Side-chain swaps in a minibinder against a RelE/ParE family toxin

The target is a type II toxin-antitoxin system RelE/ParE family toxin from Actinomycetes.

Target sequence: MSWTVTWEPSAVNATVRHLEEHPETLNEVFEASDLLAEDPKPAGSVPWGSSHRRLRVGRWRILYRIDDVNQTLHIEHVGFTA

Starting binder: MSTKEQIDEVIEQLEKVHKRLKKDPKSPAIKMEVAVLIARMHSLLKRRAREKREARRASGGGEEEEQ

Backbone model:
Amino acid sequence: MSWTVTWEPSAVNATVRHLEEHPETLNEVFEASDLLAEDPKPAGSVPWGSSHRRLRVGRWRILYRIDDVNQTLHIEHVGFTA
Amino acid sequence: MSTKEQIDEVIEQLEKVHKRLKKDPKSPAIKMEVAVLIARMHSLLKRRAREKREARRASGGGEEEEQ
């Protein structure tokens, strides 16, 4: 089962800022989004409210919403912990 | 065109599509554009990583690299 992954405006903006400042490890975020499409609740993720989850990948944190109706994961935030 | 230049172009395209997405966040067409650009960036970053590994091997001729 494969889910559609979409990127909300705030996540797109965050990704652009990170590409300009810290491009070296951002691949981990894109690889994680591919894995989320195959497994929306991977071991490194935790619930965040009623419809969201937060996934930690190395120093990256991805906040996303699981949309069961449309089988879509909406990536809302991408953060990096220095 | 170098990988760095291609990455810079995709960054510019993402900035432009971000502005359009903010104005119409539910647009399937704009969401598709974002997906395509993200996939392209992912591929370019993988290529850059490979190039850096190969450049280090080539320039470090007297130095052994870890496996």

Every structure and outcome here is a computed prediction, untested by experiment.

1. Problem: What happens to affinity when H18S, L21P and I38P enter the starting binder, our reference? Solution: Predicted affinity falls sharply. The original residues touch target W7, P9, V12, N13 and F30, whereas the variant cannot be placed reliably. A proline in each helix probably disturbs the fold, though no swap is isolated.

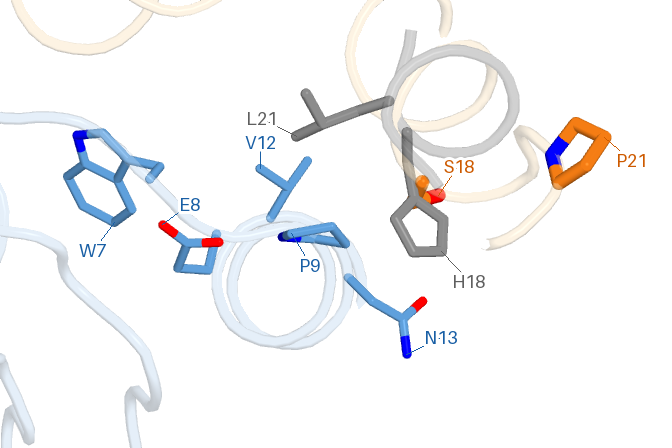
H18S and L21P overlaid on the reference pose, with old side chains gray, new ones orange and target W7, E8, P9, V12 and N13 blue. These views use one predicted model apiece and draw its polar contacts as dashes; only those that persist from model to model count as bonds in the text.

2. Problem: Is H42R a help, a hindrance or neither for binding? Solution: A large hindrance, by prediction. Binder H42, in helix 2, rests against target F30 and E31; with arginine, the docking becomes uncertain. Its length may outweigh any attraction to E31.

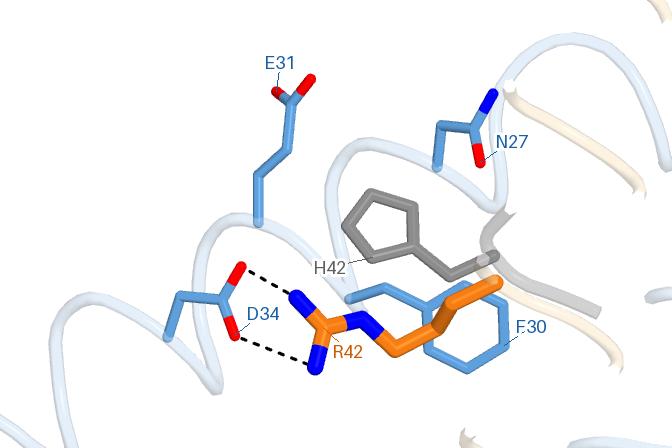
H42R beside target N27, F30, E31 and D34.

3. Problem: Could you say whether H18T is favourable for binding? Solution: It is predicted to be unfavourable. Binder H18, in helix 1, hydrogen-bonds to the backbone of target P9 and touches P9, V12 and N13. Threonine yields no dependable complex, perhaps because it is too short to do both jobs.

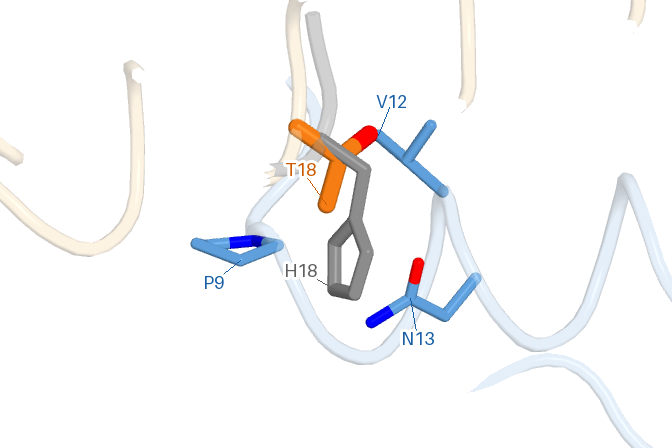
H18T beside target P9, V12 and N13.

4. Problem: Briefly, what do E15Y, P25I and L45P do to binding? Solution: They greatly impair predicted binding. In the reference, E15 meets target V16, the loop residue P25 grazes target P9, and L45 covers target L19, N27 and F30. The variant has no trustworthy placement; proline in helix 2 is a plausible but unproven cause.

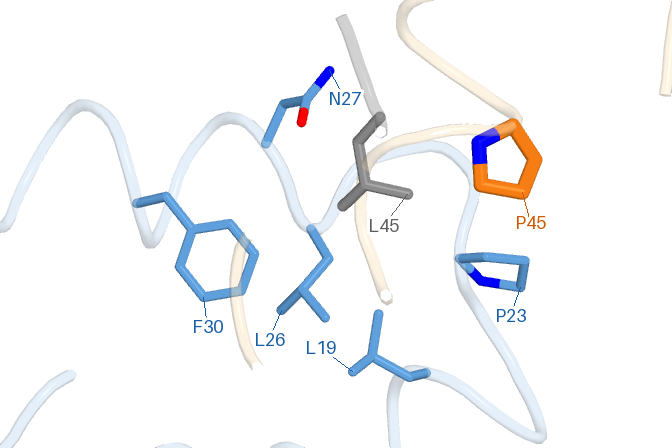
L45P overlaid on the reference pose near target L19, N27 and F30.

5. Problem: If I11Y were the only difference from the reference, would binding stay the same? Solution: No, it is expected to drop steeply. Binder I11, in helix 1, makes a hydrophobic contact with target L19. Tyrosine leaves the complex unresolved, suggesting that its broad, polar-tipped ring fits poorly.

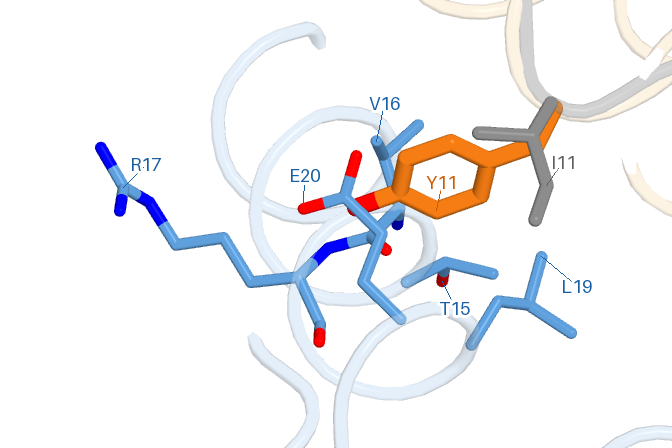
I11Y overlaid on the reference pose near target V16, L19 and E20.

6. Problem: How does affinity respond to E15Q, H18A and H42E? Solution: Computed affinity falls a long way, and no clear binding arrangement emerges. Alanine cannot keep the binder's hydrogen bond to target P9, and glutamate at 42 may repel target E31. Glutamine's effect beside target V16 cannot be separated from these.

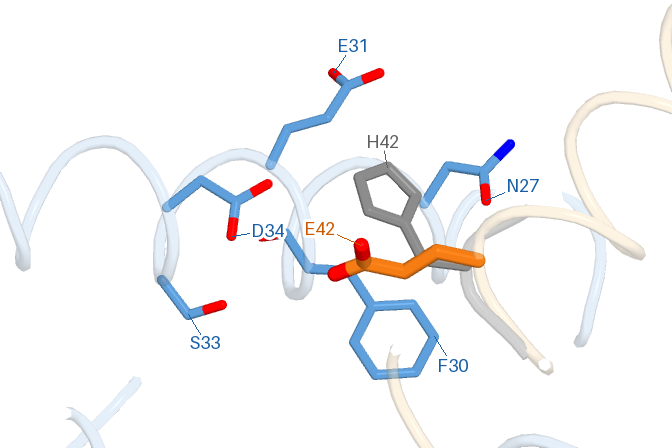
H42E overlaid on the reference pose near target F30, E31 and D34.

7. Problem: What is your verdict on E15I: help, hindrance or neither? Solution: A major predicted hindrance. Binder E15, in helix 1, touches target V16 and sits near the like-charged E20. Isoleucine removes that repulsion, yet the binder's position becomes uncertain. The contacts do not explain why.

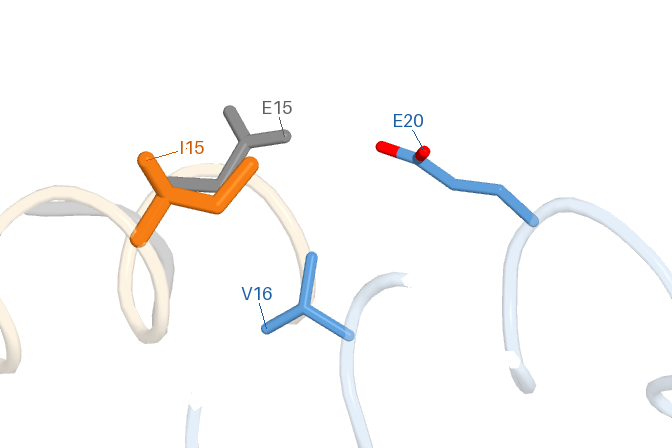
E15I overlaid on the reference pose near target V16 and E20.

8. Problem: Would you call L45H favourable? Solution: No, the prediction is strongly unfavourable. Binder L45, in helix 2, nestles against target L19, N27 and F30. Histidine gives no convincing complex, probably because a polar ring suits this largely hydrophobic patch badly.

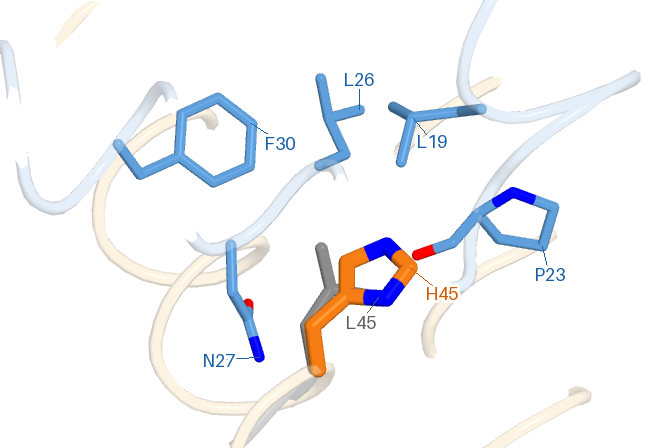
L45H overlaid on the reference pose near target L19, N27 and F30.

9. Problem: In short, what does E15K do to binding? Solution: It greatly improves predicted binding. Lysine keeps the contact with target V16 and forms a salt bridge with target E20, although binder L45 loses target L19. Turning repulsion into attraction likely explains the gain. This variant becomes the reference.

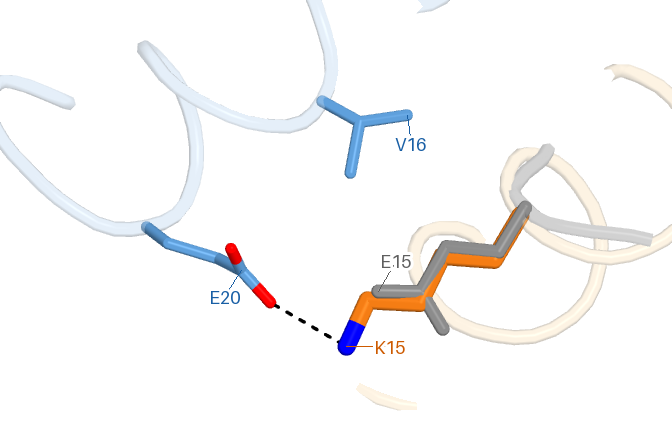
E15K beside target V16 and E20.

10. Problem: With L21E as the only difference, would binding hold steady? Solution: No, modelled binding decreases sharply. Both side chains touch target P9 from helix 1. Binder H18 loses target V12, while binder L14 gains target V16 and binder K31 pairs with target E8. Placing a charge against the nonpolar proline ring may cost more than those additions repay.

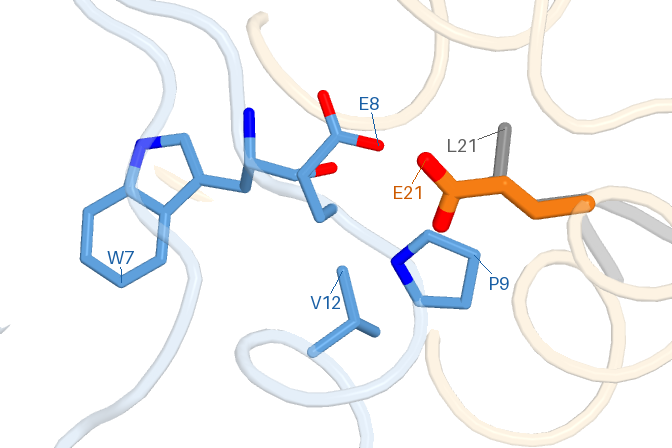
L21E beside target W7, E8, P9 and V12.

11. Problem: What happens to affinity with I11W, I38A and L45V? Solution: Predicted affinity plunges, and the binder docks differently. Position 11 moves from target L19 to W7, V12, T15 and F30; position 38 leaves target W7 and F30 for V16, L19 and E20; position 45 trades target L26, N27 and F30 for N13. Redistributing bulk between the helices may spoil the original fit.

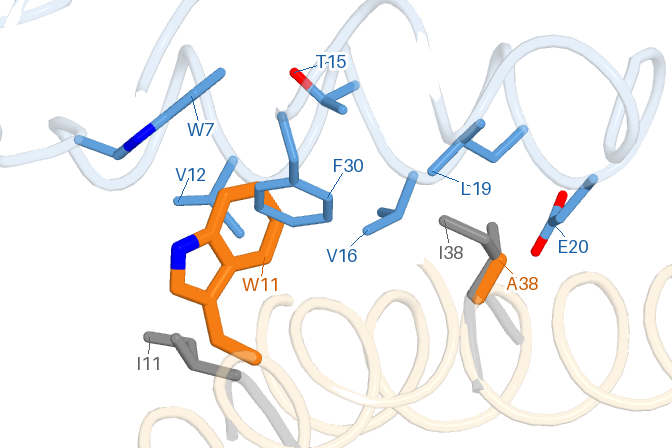
I11W and I38A near target W7, V16, L19 and F30, with the old binder overlaid on the new pose.

12. Problem: Does I38G help, hinder or do neither? Solution: It severely hinders computed binding. Binder I38 lies against target W7 and F30; glycine keeps no lasting contact, and the pose changes. It probably both uncovers those rings and loosens helix 2.

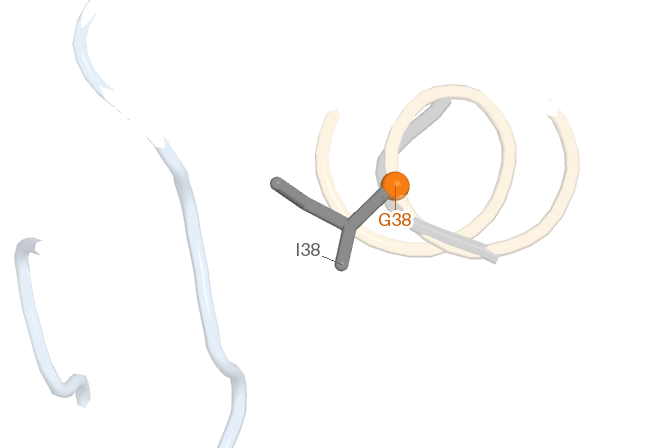
I38G, with the old binder overlaid on the new pose.

13. Problem: Are L21Y, I38M and R48W together favourable? Solution: Yes, by prediction. Binder Y21 keeps target P9, adds W7, E8 and V12, and hydrogen-bonds to the W7 backbone. Binder M38 keeps target W7 and F30 and adds V12 and T15. In helix 2, W48 lies against target P23 and E24, replacing arginine's hydrogen bond to the P23 backbone. Among other shifts, binder K31 forms a salt bridge with target E8. Broader packing may explain the gain, though this trial singles out no swap. All three join K15 in the reference.

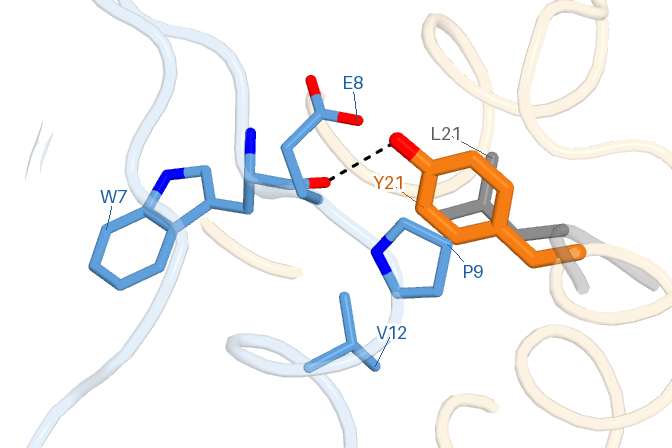
L21Y beside target W7, E8, P9 and V12.

14. Problem: Briefly, how does M38Y affect binding? Solution: It badly impairs predicted binding. Binder M38 fits among target W7, V12, T15 and F30, while the tyrosine variant finds no assured position. A rigid ring may be too bulky where a flexible chain fits.

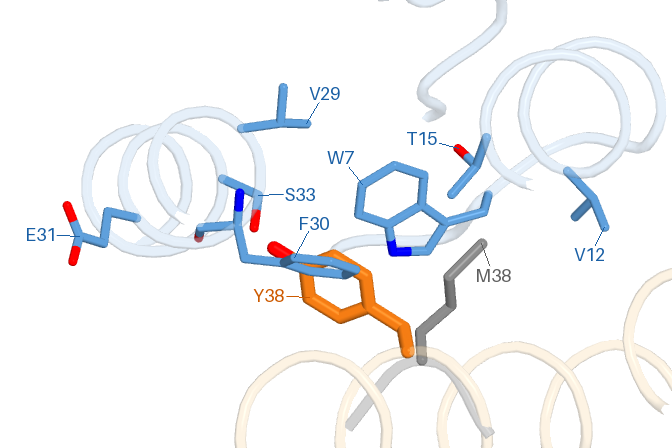
M38Y overlaid on the reference pose near target W7, V12, T15 and F30.

15. Problem: Would binding stay the same with L14I, H18T and M41L? Solution: No, a large decrease is predicted, with the docking left in doubt. In the reference, L14 touches target V16, H18 bonds to target P9, and M41 meets target L19 and F30. H18T fares poorly alone in trial 3, so it probably contributes.

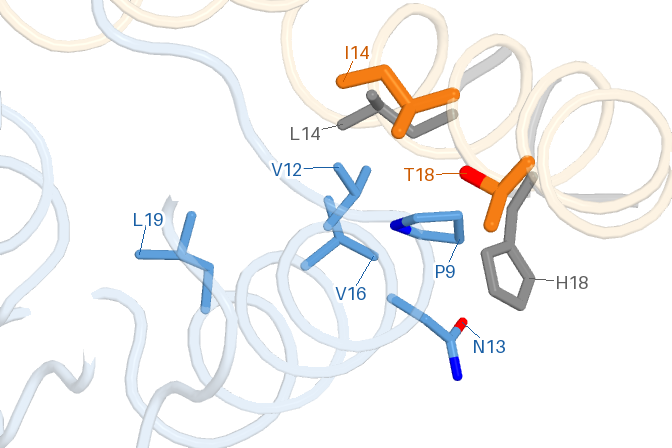
H18T and L14I beside target P9, V12, N13, V16 and L19.

16. Problem: Where does affinity go with L45N? Solution: Modelled affinity falls steeply. Binder L45 now touches target L19, P23 and F30, and its backbone hydrogen-bonds to N27. Asparagine only brushes N27, and binder V34 and M38 both lose target V12. Lost hydrophobic packing is the likely cost.

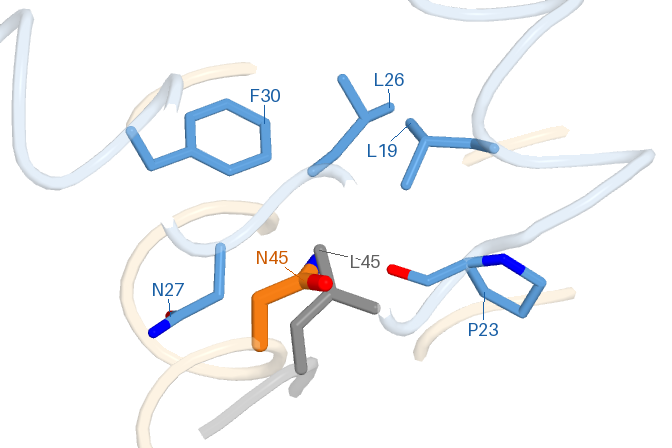
L45N beside target L19, P23, N27 and F30.

17. Problem: How would you judge L45Y: help, hindrance or neither? Solution: A large hindrance in the prediction. Tyrosine hydrogen-bonds to the backbone of target P23 and touches L26, N27 and F30, but misses L19. Binder H18 loses target P9 and V12 and bonds to N13 instead. Accommodating the ring seems to disturb the far end of the interface.

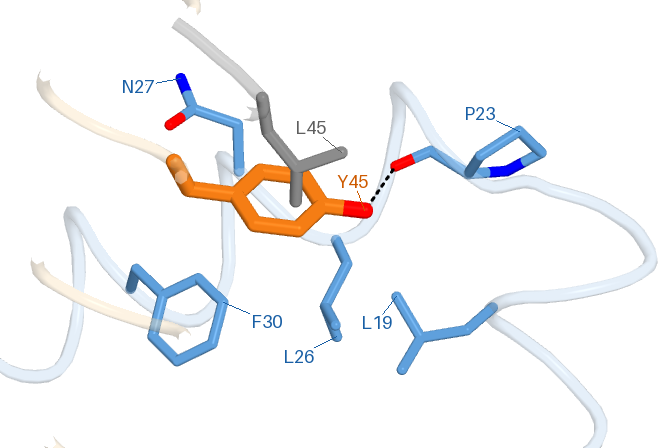
L45Y beside target L19, P23, L26, N27 and F30.

18. Problem: Is the combination I11L, Y21I and K31Q favourable? Solution: No, it is computed to be very unfavourable. Binder L11 keeps target L19 and gains V16, which binder L14 loses. Binder I21 retains only target P9, and Q31, in helix 2, gives up the salt bridge to target E8 and just skims T6. The blame cannot be apportioned.

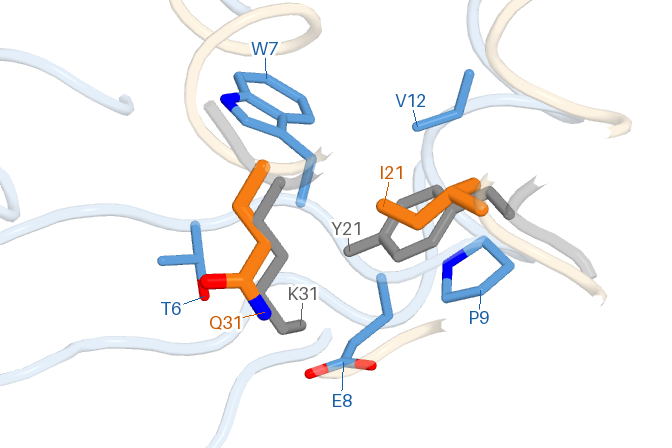
Y21I and K31Q beside target T6, W7, E8, P9 and V12.

19. Problem: In brief, what does Y21L do to binding? Solution: It has little or no predicted effect, and the reference stays. Leucine keeps only target P9, losing the hydrogen bond to W7. Binder K31 and L45 lose target E8 and L19 respectively, while binder V34 gains target W7. Tyrosine's extra contacts thus seem dispensable, suggesting that the gain in trial 13 owes more to M38, W48 or both.

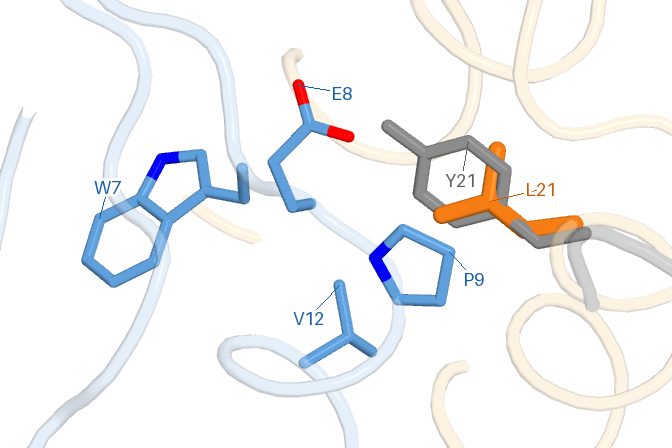
Y21L beside target W7, E8, P9 and V12.

The best design overall comes from trial 13. It carries E15K, L21Y, I38M and R48W, has a confidently modelled interface, and is predicted to bind far better than the start.

Final binder: MSTKEQIDEVIEQLKKVHKRYKKDPKSPAIKMEVAVLMARMHSLLKRWAREKREARRASGGGEEEEQ

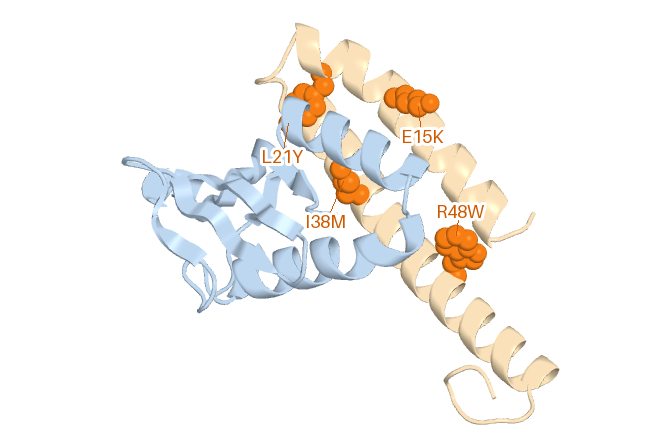
The final complex, with the target pale blue, the binder pale orange and side chains that differ from the start as orange spheres.

The predictions favour two helices presenting a closely fitted, mostly hydrophobic face. On binder helix 1, they favour lysine at 15 to pair with target E20, histidine at 18 to bond to the target P9 backbone, and leucine or tyrosine at 21 over that proline. Binder I11 and L14 supply aliphatic contacts with target L19 and V16.

On helix 2, they favour methionine or isoleucine at 38 against target W7 and F30, with binder M41, H42 and L45 gathered around that same F30. Binder W48 covers target P23 and E24, though its separate worth is untested. They argue against proline within the helices, glutamate at 21, arginine at 42, glycine at 38, polar replacements at 45, and tyrosine at 11, 38 or 45.